Interviewer: How does this nanobody sit on its target, UPF0125 protein F4219_06165 from a Gammaproteobacteria bacterium?

Target: MRVNVVYAVVGQAWEVDLECPTGTRVIEAVELALEENEFKEVELKGEETFAVWNEVVRRSHVLQDGDRLEILRDLVVSPMERRRMYAKLNKPDPD

Starting binder, numbered sequentially: QVQLVESGGGLVQAGGSLRLSCAASGSTFPILSLGWYRQAPGKQREVVATSVSGGITKYADSVKGRFTISRDNDKNTVDLQMNNLKPEDTADYYCRARPLDDYYTSDAYWGQGTQVTVSS

A model of the two together, with the target as the first chain:
Amino acid sequence: MRVNVVYAVVGQAWEVDLECPTGTRVIEAVELALEENEFKEVELKGEETFAVWNEVVRRSHVLQDGDRLEILRDLVVSPMERRRMYAKLNKPDPD
Amino acid sequence: QVQLVESGGGLVQAGGSLRLSCAASGSTFPILSLGWYRQAPGKQREVVATSVSGGITKYADSVKGRFTISRDNDKNTVDLQMNNLKPEDTADYYCRARPLDDYYTSDAYWGQGTQVTVSS
Repeated sequence: MRVNVVYAVVGQAWEVDLECPTGTRVIEAVELALEENEFKEVELKGEETFAVWNEVVRRSHVLQDGDRLEILRDLVVSPMERRRMYAKLNKPDPD
Repeated sequence: QVQLVESGGGLVQAGGSLRLSCAASGSTFPILSLGWYRQAPGKQREVVATSVSGGITKYADSVKGRFTISRDNDKNTVDLQMNNLKPEDTADYYCRARPLDDYYTSDAYWGQGTQVTVSS
């Protein structure tokens, strides 16, 4: 199963293609991506939002073949906005 | 606080085998990833093999087919079976763990290392 993982901040982005098993979740794909040379400079701060094809997802979201997983840090969102984003998914805020 | 205890390093002839073991303790969470890194003198530390939750494993290209990682989630242990060892496998081998948490804020933890020397 092939997944493209992107980490983006203002003015810079890192990108890697992963080969991972069917049933791989977002949290596992992020860990795998952080071990790639392309992501050597990437350091997560714990404030990141995860999205697949521009839709916010939980860390437990199961990825599909060909998915583009986005790790977004420079999105500054209030706790209210974050709750609204996860309410759209009918799921609890992971934070 | 996660603590890592490594064992199994030593001196072995080329073509030989070693089994490294690492036990993780002190975590109140399941461990997201448990794995092995190595560092040869004058080189950067590199990933050797990682076991990630969900039964996911990853190997460096240089060790595929020779090394096998295995993980016991009940004991929070990870072993690395190293077969057909080569002199270029000579390095300090480090156990690494990252706890699973809801916020993905925990730093990875490192063991003290165990030396593997492969003589030609």

Designer: Every structure and outcome here is computed, not measured. The binder covers a helical stretch of the target. Its R96 and R98 form salt bridges with target E31, R96 also reaches E35, and S33, T50 and S53 hydrogen-bond to target E31, E35 and E28 respectively. In CDR3, Y104 lies against target I27, V30, L34 and L44.

Interviewer: I only have budget for mutants predicted to bind better. Does T50V with I56T qualify?

Designer: It doesn't; predicted binding falls, with no reliable pose. In CDR2, valine cannot make T50's hydrogen bond, and threonine offers less hydrocarbon where I56 met target P21, T24, E28 and L32.

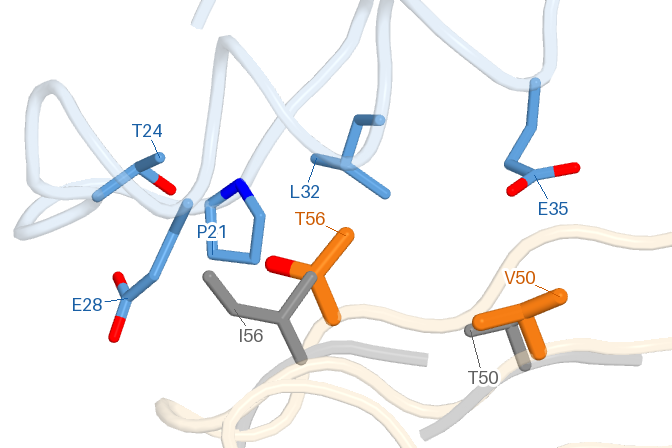
T50V and I56T near target P21, L32 and E35, with old side chains gray, new ones orange and target residues blue. Here and below, any dashes link polar atoms that lie close in one sampled model; the text goes by what most predictions agree on, which may be fewer bonds.

Interviewer: Does T50N with D101N make the binder less effective?

Designer: No, about equally effective in the model, so the baseline stays. N50 only grazes target E31 and E35, while N101 gains a backbone hydrogen bond to target R59. Loss and gain may cancel.

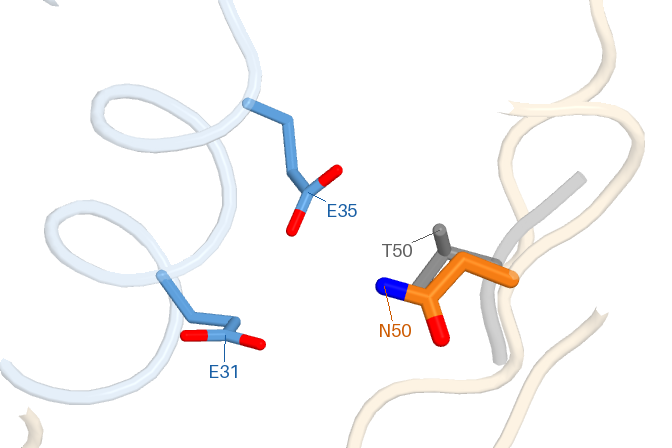
T50N beside target E31 and E35.

Interviewer: What's the verdict on S53P with Y104F?

Designer: Unfavorable: much weaker predicted binding, and no dependable pose. The hydroxyls that bonded target E28 and E31 both disappear, and proline may distort CDR2.

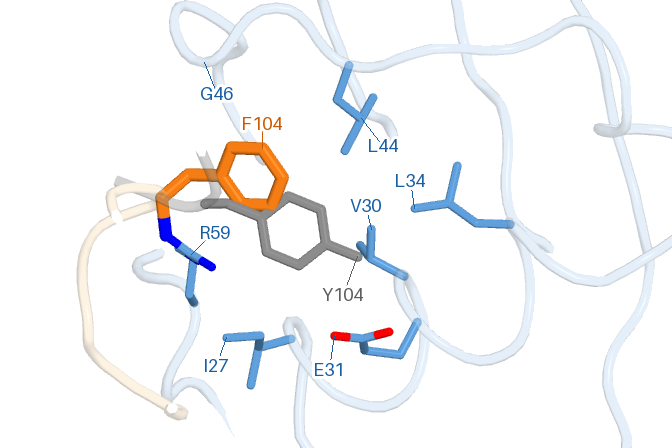
Y104F near target I27, E31 and L34.

Interviewer: In the model, does Y103D with Y104F tighten or loosen the complex?

Designer: It tightens it, becoming the baseline. Y103 hardly met the target; D103 contacts G46 and forms a salt bridge with R59. F104 keeps the hydrophobic contacts without the hydrogen bond, though binder T105 leaves target G46. This shifts suspicion for the previous result toward proline.

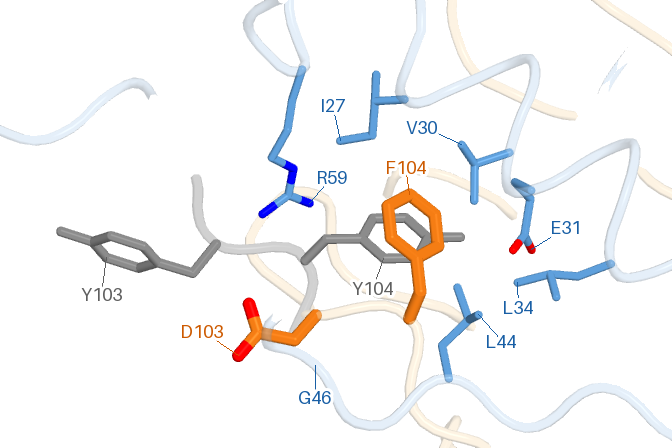
Y103D and Y104F near target L34, G46 and R59.

Interviewer: Could F29S, T50Y and K58R cost the binder some grip?

Designer: No, the predicted grip tightens, and all three carry forward. Position 29 stays off the target. Y50 trades a hydrogen bond for packing on target L32 and E35, and framework Y37 joins it at E35. R58 bonds the backbone of target E19, giving up lysine's salt bridge with E36. Broader packing may help.

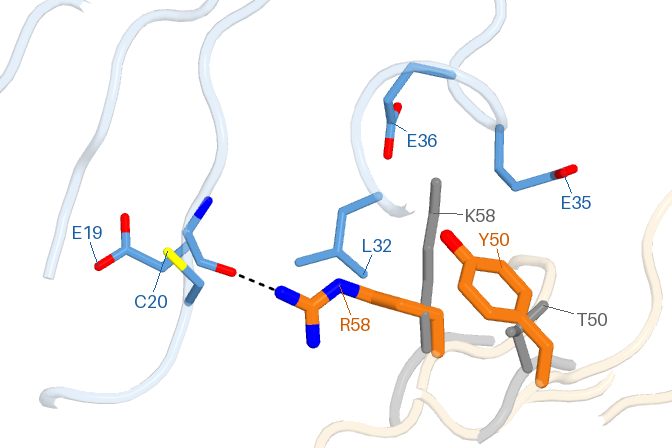
T50Y and K58R near target E19, L32 and E35.

Interviewer: Does L32Q with F104M and T105I earn a place in my budget?

Designer: It doesn't; predicted binding drops sharply, leaving the pose uncertain. Binder L32, in CDR1, covered target I27, and T105 met K45 and G46. Polar glutamine and flexible methionine may suit the hydrophobic surface poorly.

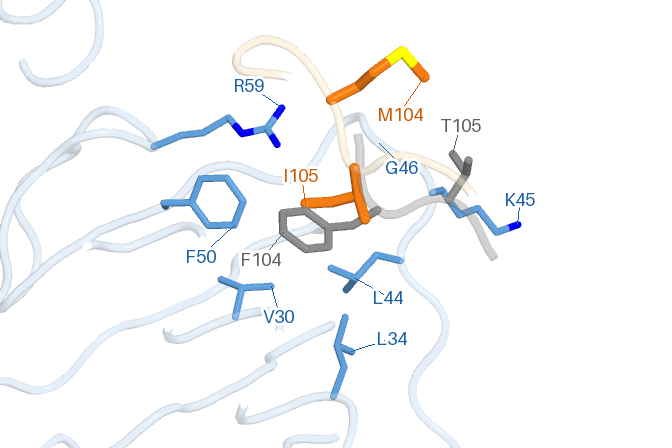
F104M and T105I near target L34, L44 and G46.

Interviewer: Do S33G, D102L and F104K render the binder less effective?

Designer: Yes, less effective by prediction. G33 loses the bond to target E31, and charged K104 abandons the hydrophobic patch. L102 packs against target I27, R59 and S60, apparently without compensating.

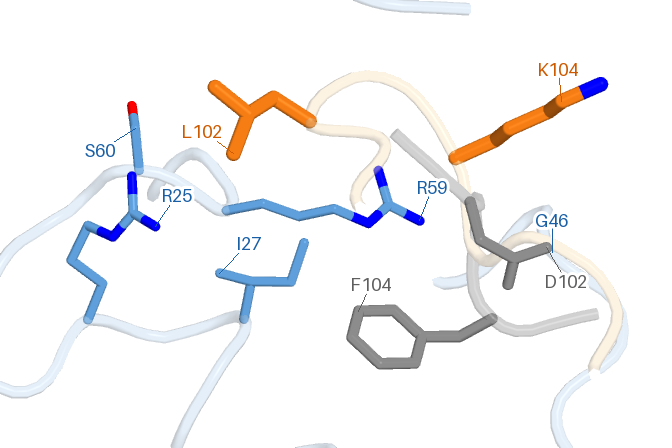
D102L and F104K near target I27, R59 and S60.

Interviewer: And the verdict on S53G with R96M?

Designer: Unfavorable: far weaker predicted binding, with no settled pose. Removing S53's hydroxyl and R96's charge probably leaves target E28, E31 and E35 short of partners.

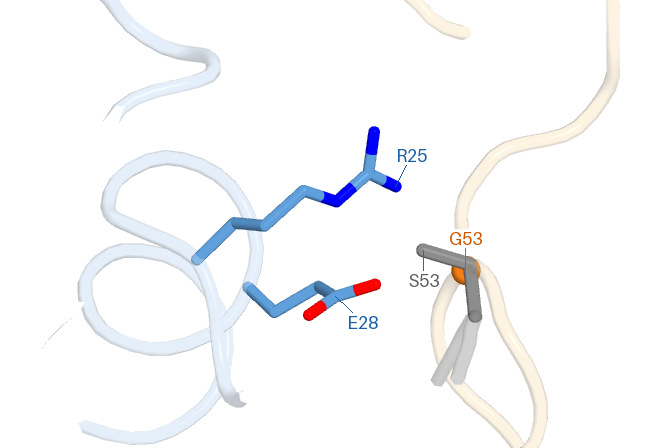
S53G beside target R25 and E28.

Interviewer: Does L32E with Y50F tighten or loosen the modelled complex?

Designer: It loosens it greatly, and no trustworthy pose emerges. Binder L32 rested against target E28 and E31, which likely repel another glutamate. Y50F only removes a hydroxyl, but its share is unknown.

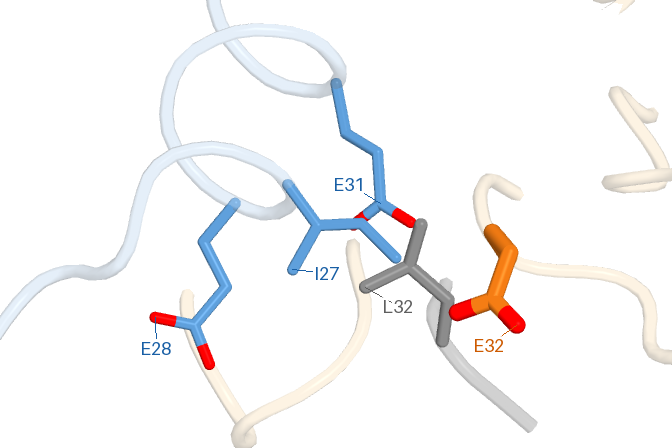
L32E beside target I27, E28 and E31.

Interviewer: Could I56F with S106I cost some grip?

Designer: Yes, the predicted grip loosens. The bulkier F56 keeps target P21 but swaps L32 for E19 and C20. The pose shifts, and binder S33 loses target E31. Position 106 makes no lasting contact either way.

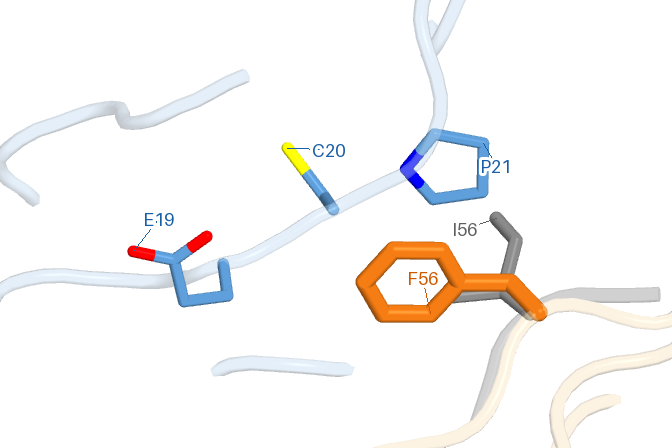
I56F beside target E19, C20 and P21.

Interviewer: Does S29F with Y50T and F104Y qualify for the budget?

Designer: It doesn't; predicted binding goes far down. Position 29 remains uninvolved. T50 regains its bond to target E35, but binder Y37 loses that residue and R58 loses target E19. Y104 slips off target E31 and L34.

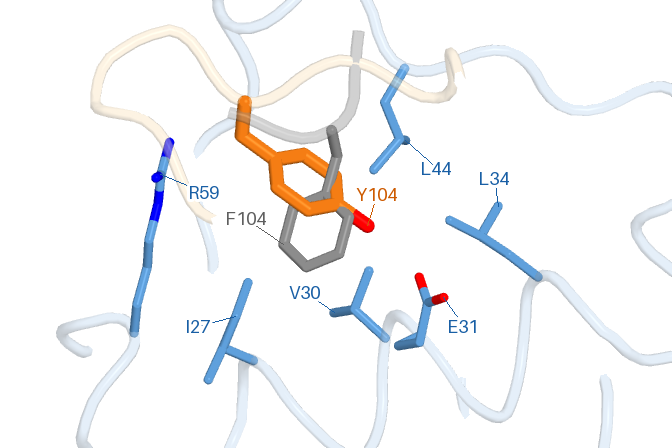
F104Y near target I27, L34 and R59.

Interviewer: Is the binder less effective with T105G and A108V?

Designer: No, more effective in the model, and this becomes the baseline. G105 only brushes target L44, K45 and G46, where threonine packed on the last two, and position 108 stays clear. The contacts don't explain the gain.

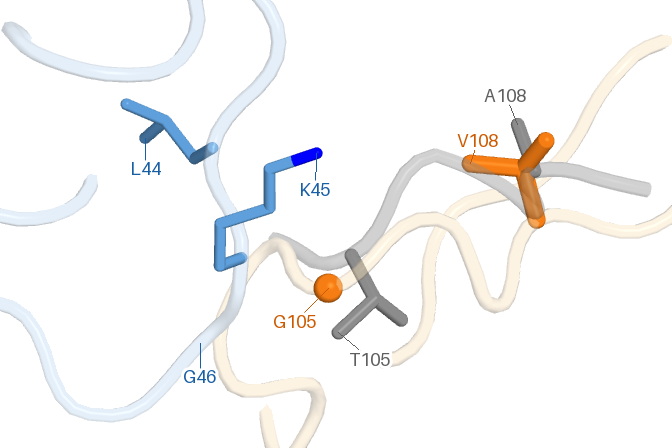
T105G and A108V, with target L44, K45 and G46.

Interviewer: What's the verdict on R98Y with L100I?

Designer: Unfavorable: much weaker predicted binding, without a credible pose. Tyrosine cannot replace R98's salt bridge to target E31, and branched isoleucine may disturb L100's backbone bond to target R59.

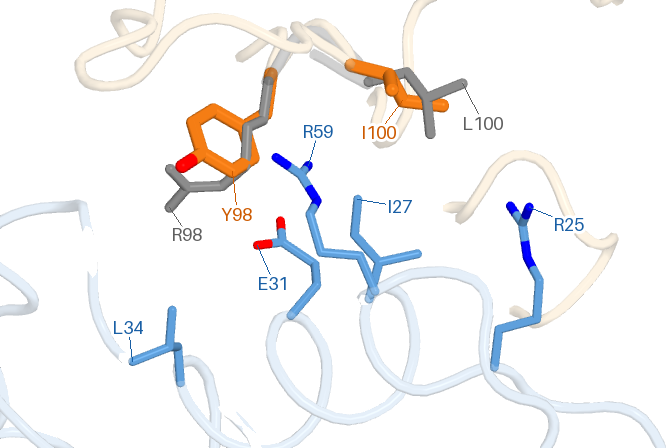
R98Y and L100I near target E31 and R59.

Interviewer: Do L32F, V52I and F104Y tighten or loosen the complex?

Designer: They loosen the modelled complex greatly, leaving its pose unresolved. Each enlarges a side chain that packed on target E31, so crowding is plausible.

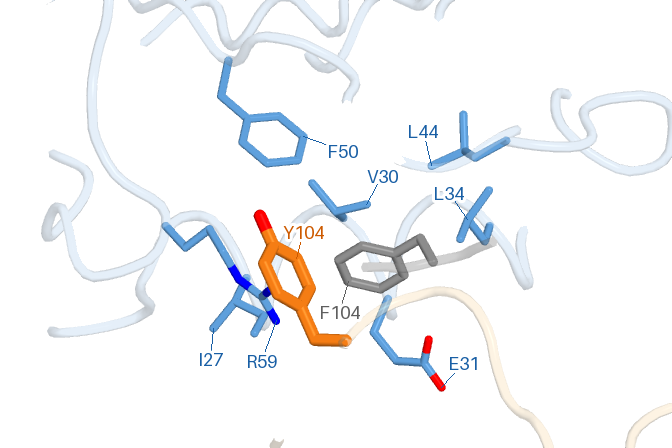
F104Y near target I27, E31 and L34.

Interviewer: Could Y50T, S53T and F104Y cost the binder its grip?

Designer: Yes, the predicted grip loosens considerably. T53 preserves the bond to target E28, but Y104 leaves the hydrophobic patch for G46. Again T50 bonds target E35 while binder Y37 loses it.

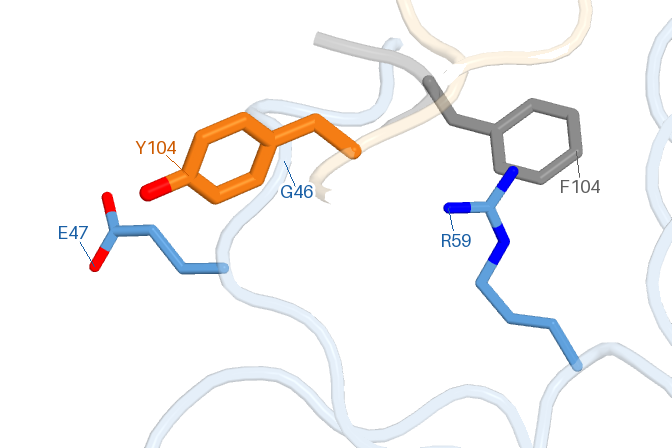
F104Y near target G46, E47 and R59.

Interviewer: Should my budget cover L100I with F104Y?

Designer: No; predicted binding goes down. I100 packs on target I27 but loses the backbone bond to R59. Y104 touches target F50 instead of E31 and L34, so its hydroxyl may displace the ring.

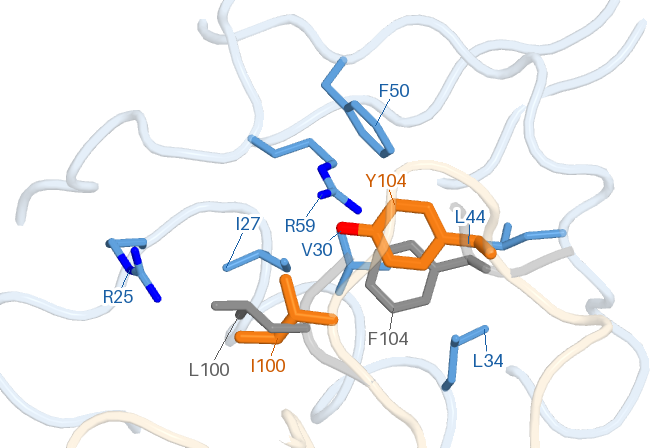
L100I and F104Y near target I27, F50 and R59.

Interviewer: Do Y50T, R58K and L100I make it less effective?

Designer: Yes, far less, as modelled. T50 bonds target E35 and K58 pairs with E36, but the backbone bonds to target E19 and R59 go, as does binder Y37's packing. Every Y50T mutant loses that packing, suggesting the two tyrosines cooperate.

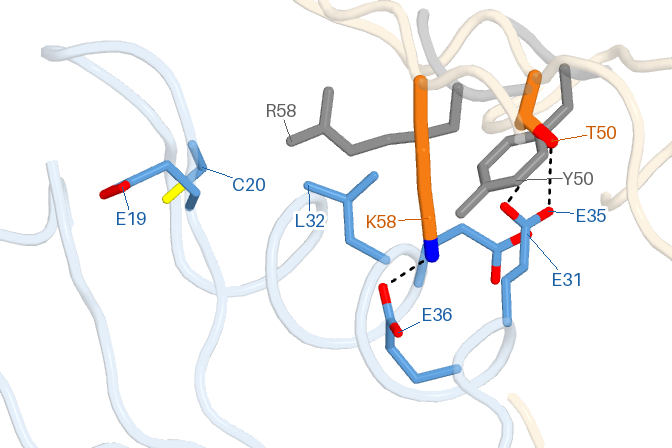
Y50T and R58K near target E19, E35 and E36.

Interviewer: What's the verdict on L32I, S53G and L100R?

Designer: Unfavorable: far weaker predicted binding. I32 loses target I27, and G53 loses E28. R100 gains a salt bridge to target E31, but binder S33 lets go of it. Extra charge apparently cannot offset these losses.

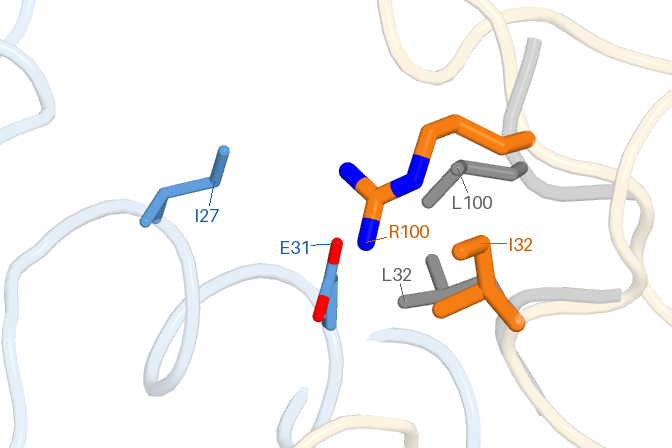
L32I and L100R near target I27 and E31.

Interviewer: Does Y50I with D102E tighten or loosen the modelled complex?

Designer: It loosens it greatly. E102 retains the backbone bond to target R59, though binder L100 loses its own. I50 scarcely reaches target L32 and E35, and F104 leaves target E31 and L34. Hydrophobicity alone seems insufficient at 50.

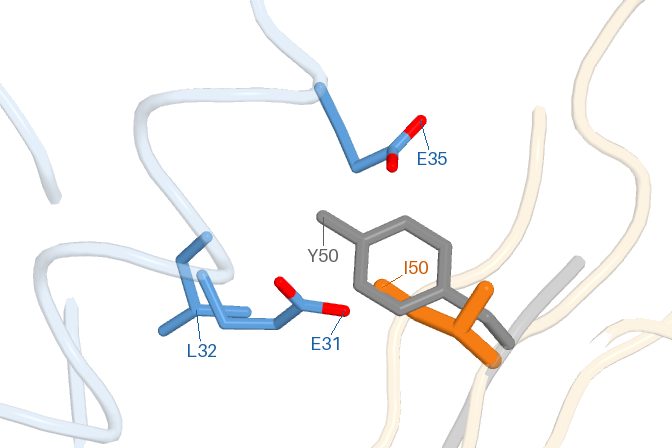
Y50I beside target E31, L32 and E35.

Interviewer: Which design comes out best?

Designer: The one carrying F29S, T50Y, K58R, Y103D, Y104F, T105G and A108V. It has a confident modelled interface and is predicted to bind far better than the start.

Final binder: QVQLVESGGGLVQAGGSLRLSCAASGSTSPILSLGWYRQAPGKQREVVAYSVSGGITRYADSVKGRFTISRDNDKNTVDLQMNNLKPEDTADYYCRARPLDDDFGSDVYWGQGTQVTVSS

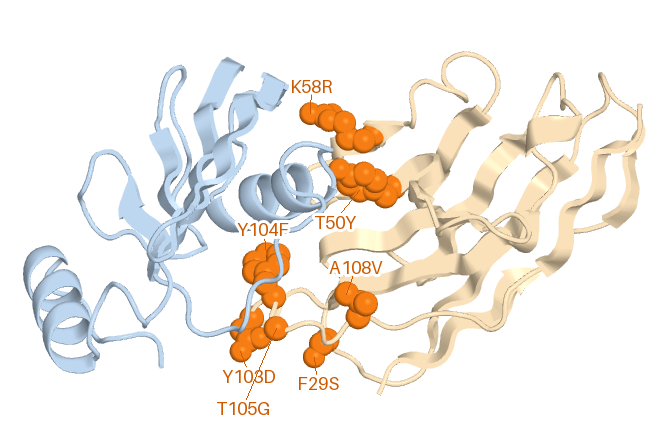
The final complex, target pale blue and binder pale orange, with mutated side chains as orange spheres.

Interviewer: What does this target want from a binder?

Designer: The predictions favor positive charges at binder 96 and 98 and small hydroxyl side chains at 33 and 53, facing target E28, E31 and E35. They favor binder L32 and F104 on the hydrophobic surface around target I27, tyrosines at 37 and 50 against target E35, and medium-sized aliphatic residues at 52 and 56. At the edges, binder R58 bonds the backbone of target E19, while the backbones of L100 and D102 hold target R59. Binder D103 rests on target G46, though its salt bridge is absent from the final model.

They discourage polar or charged residues at binder 32, lysine or a return to tyrosine at 104, shrinking Y50, and removing the central arginines or S53's hydroxyl. Since mutations always come in groups, these single-position preferences remain inferences.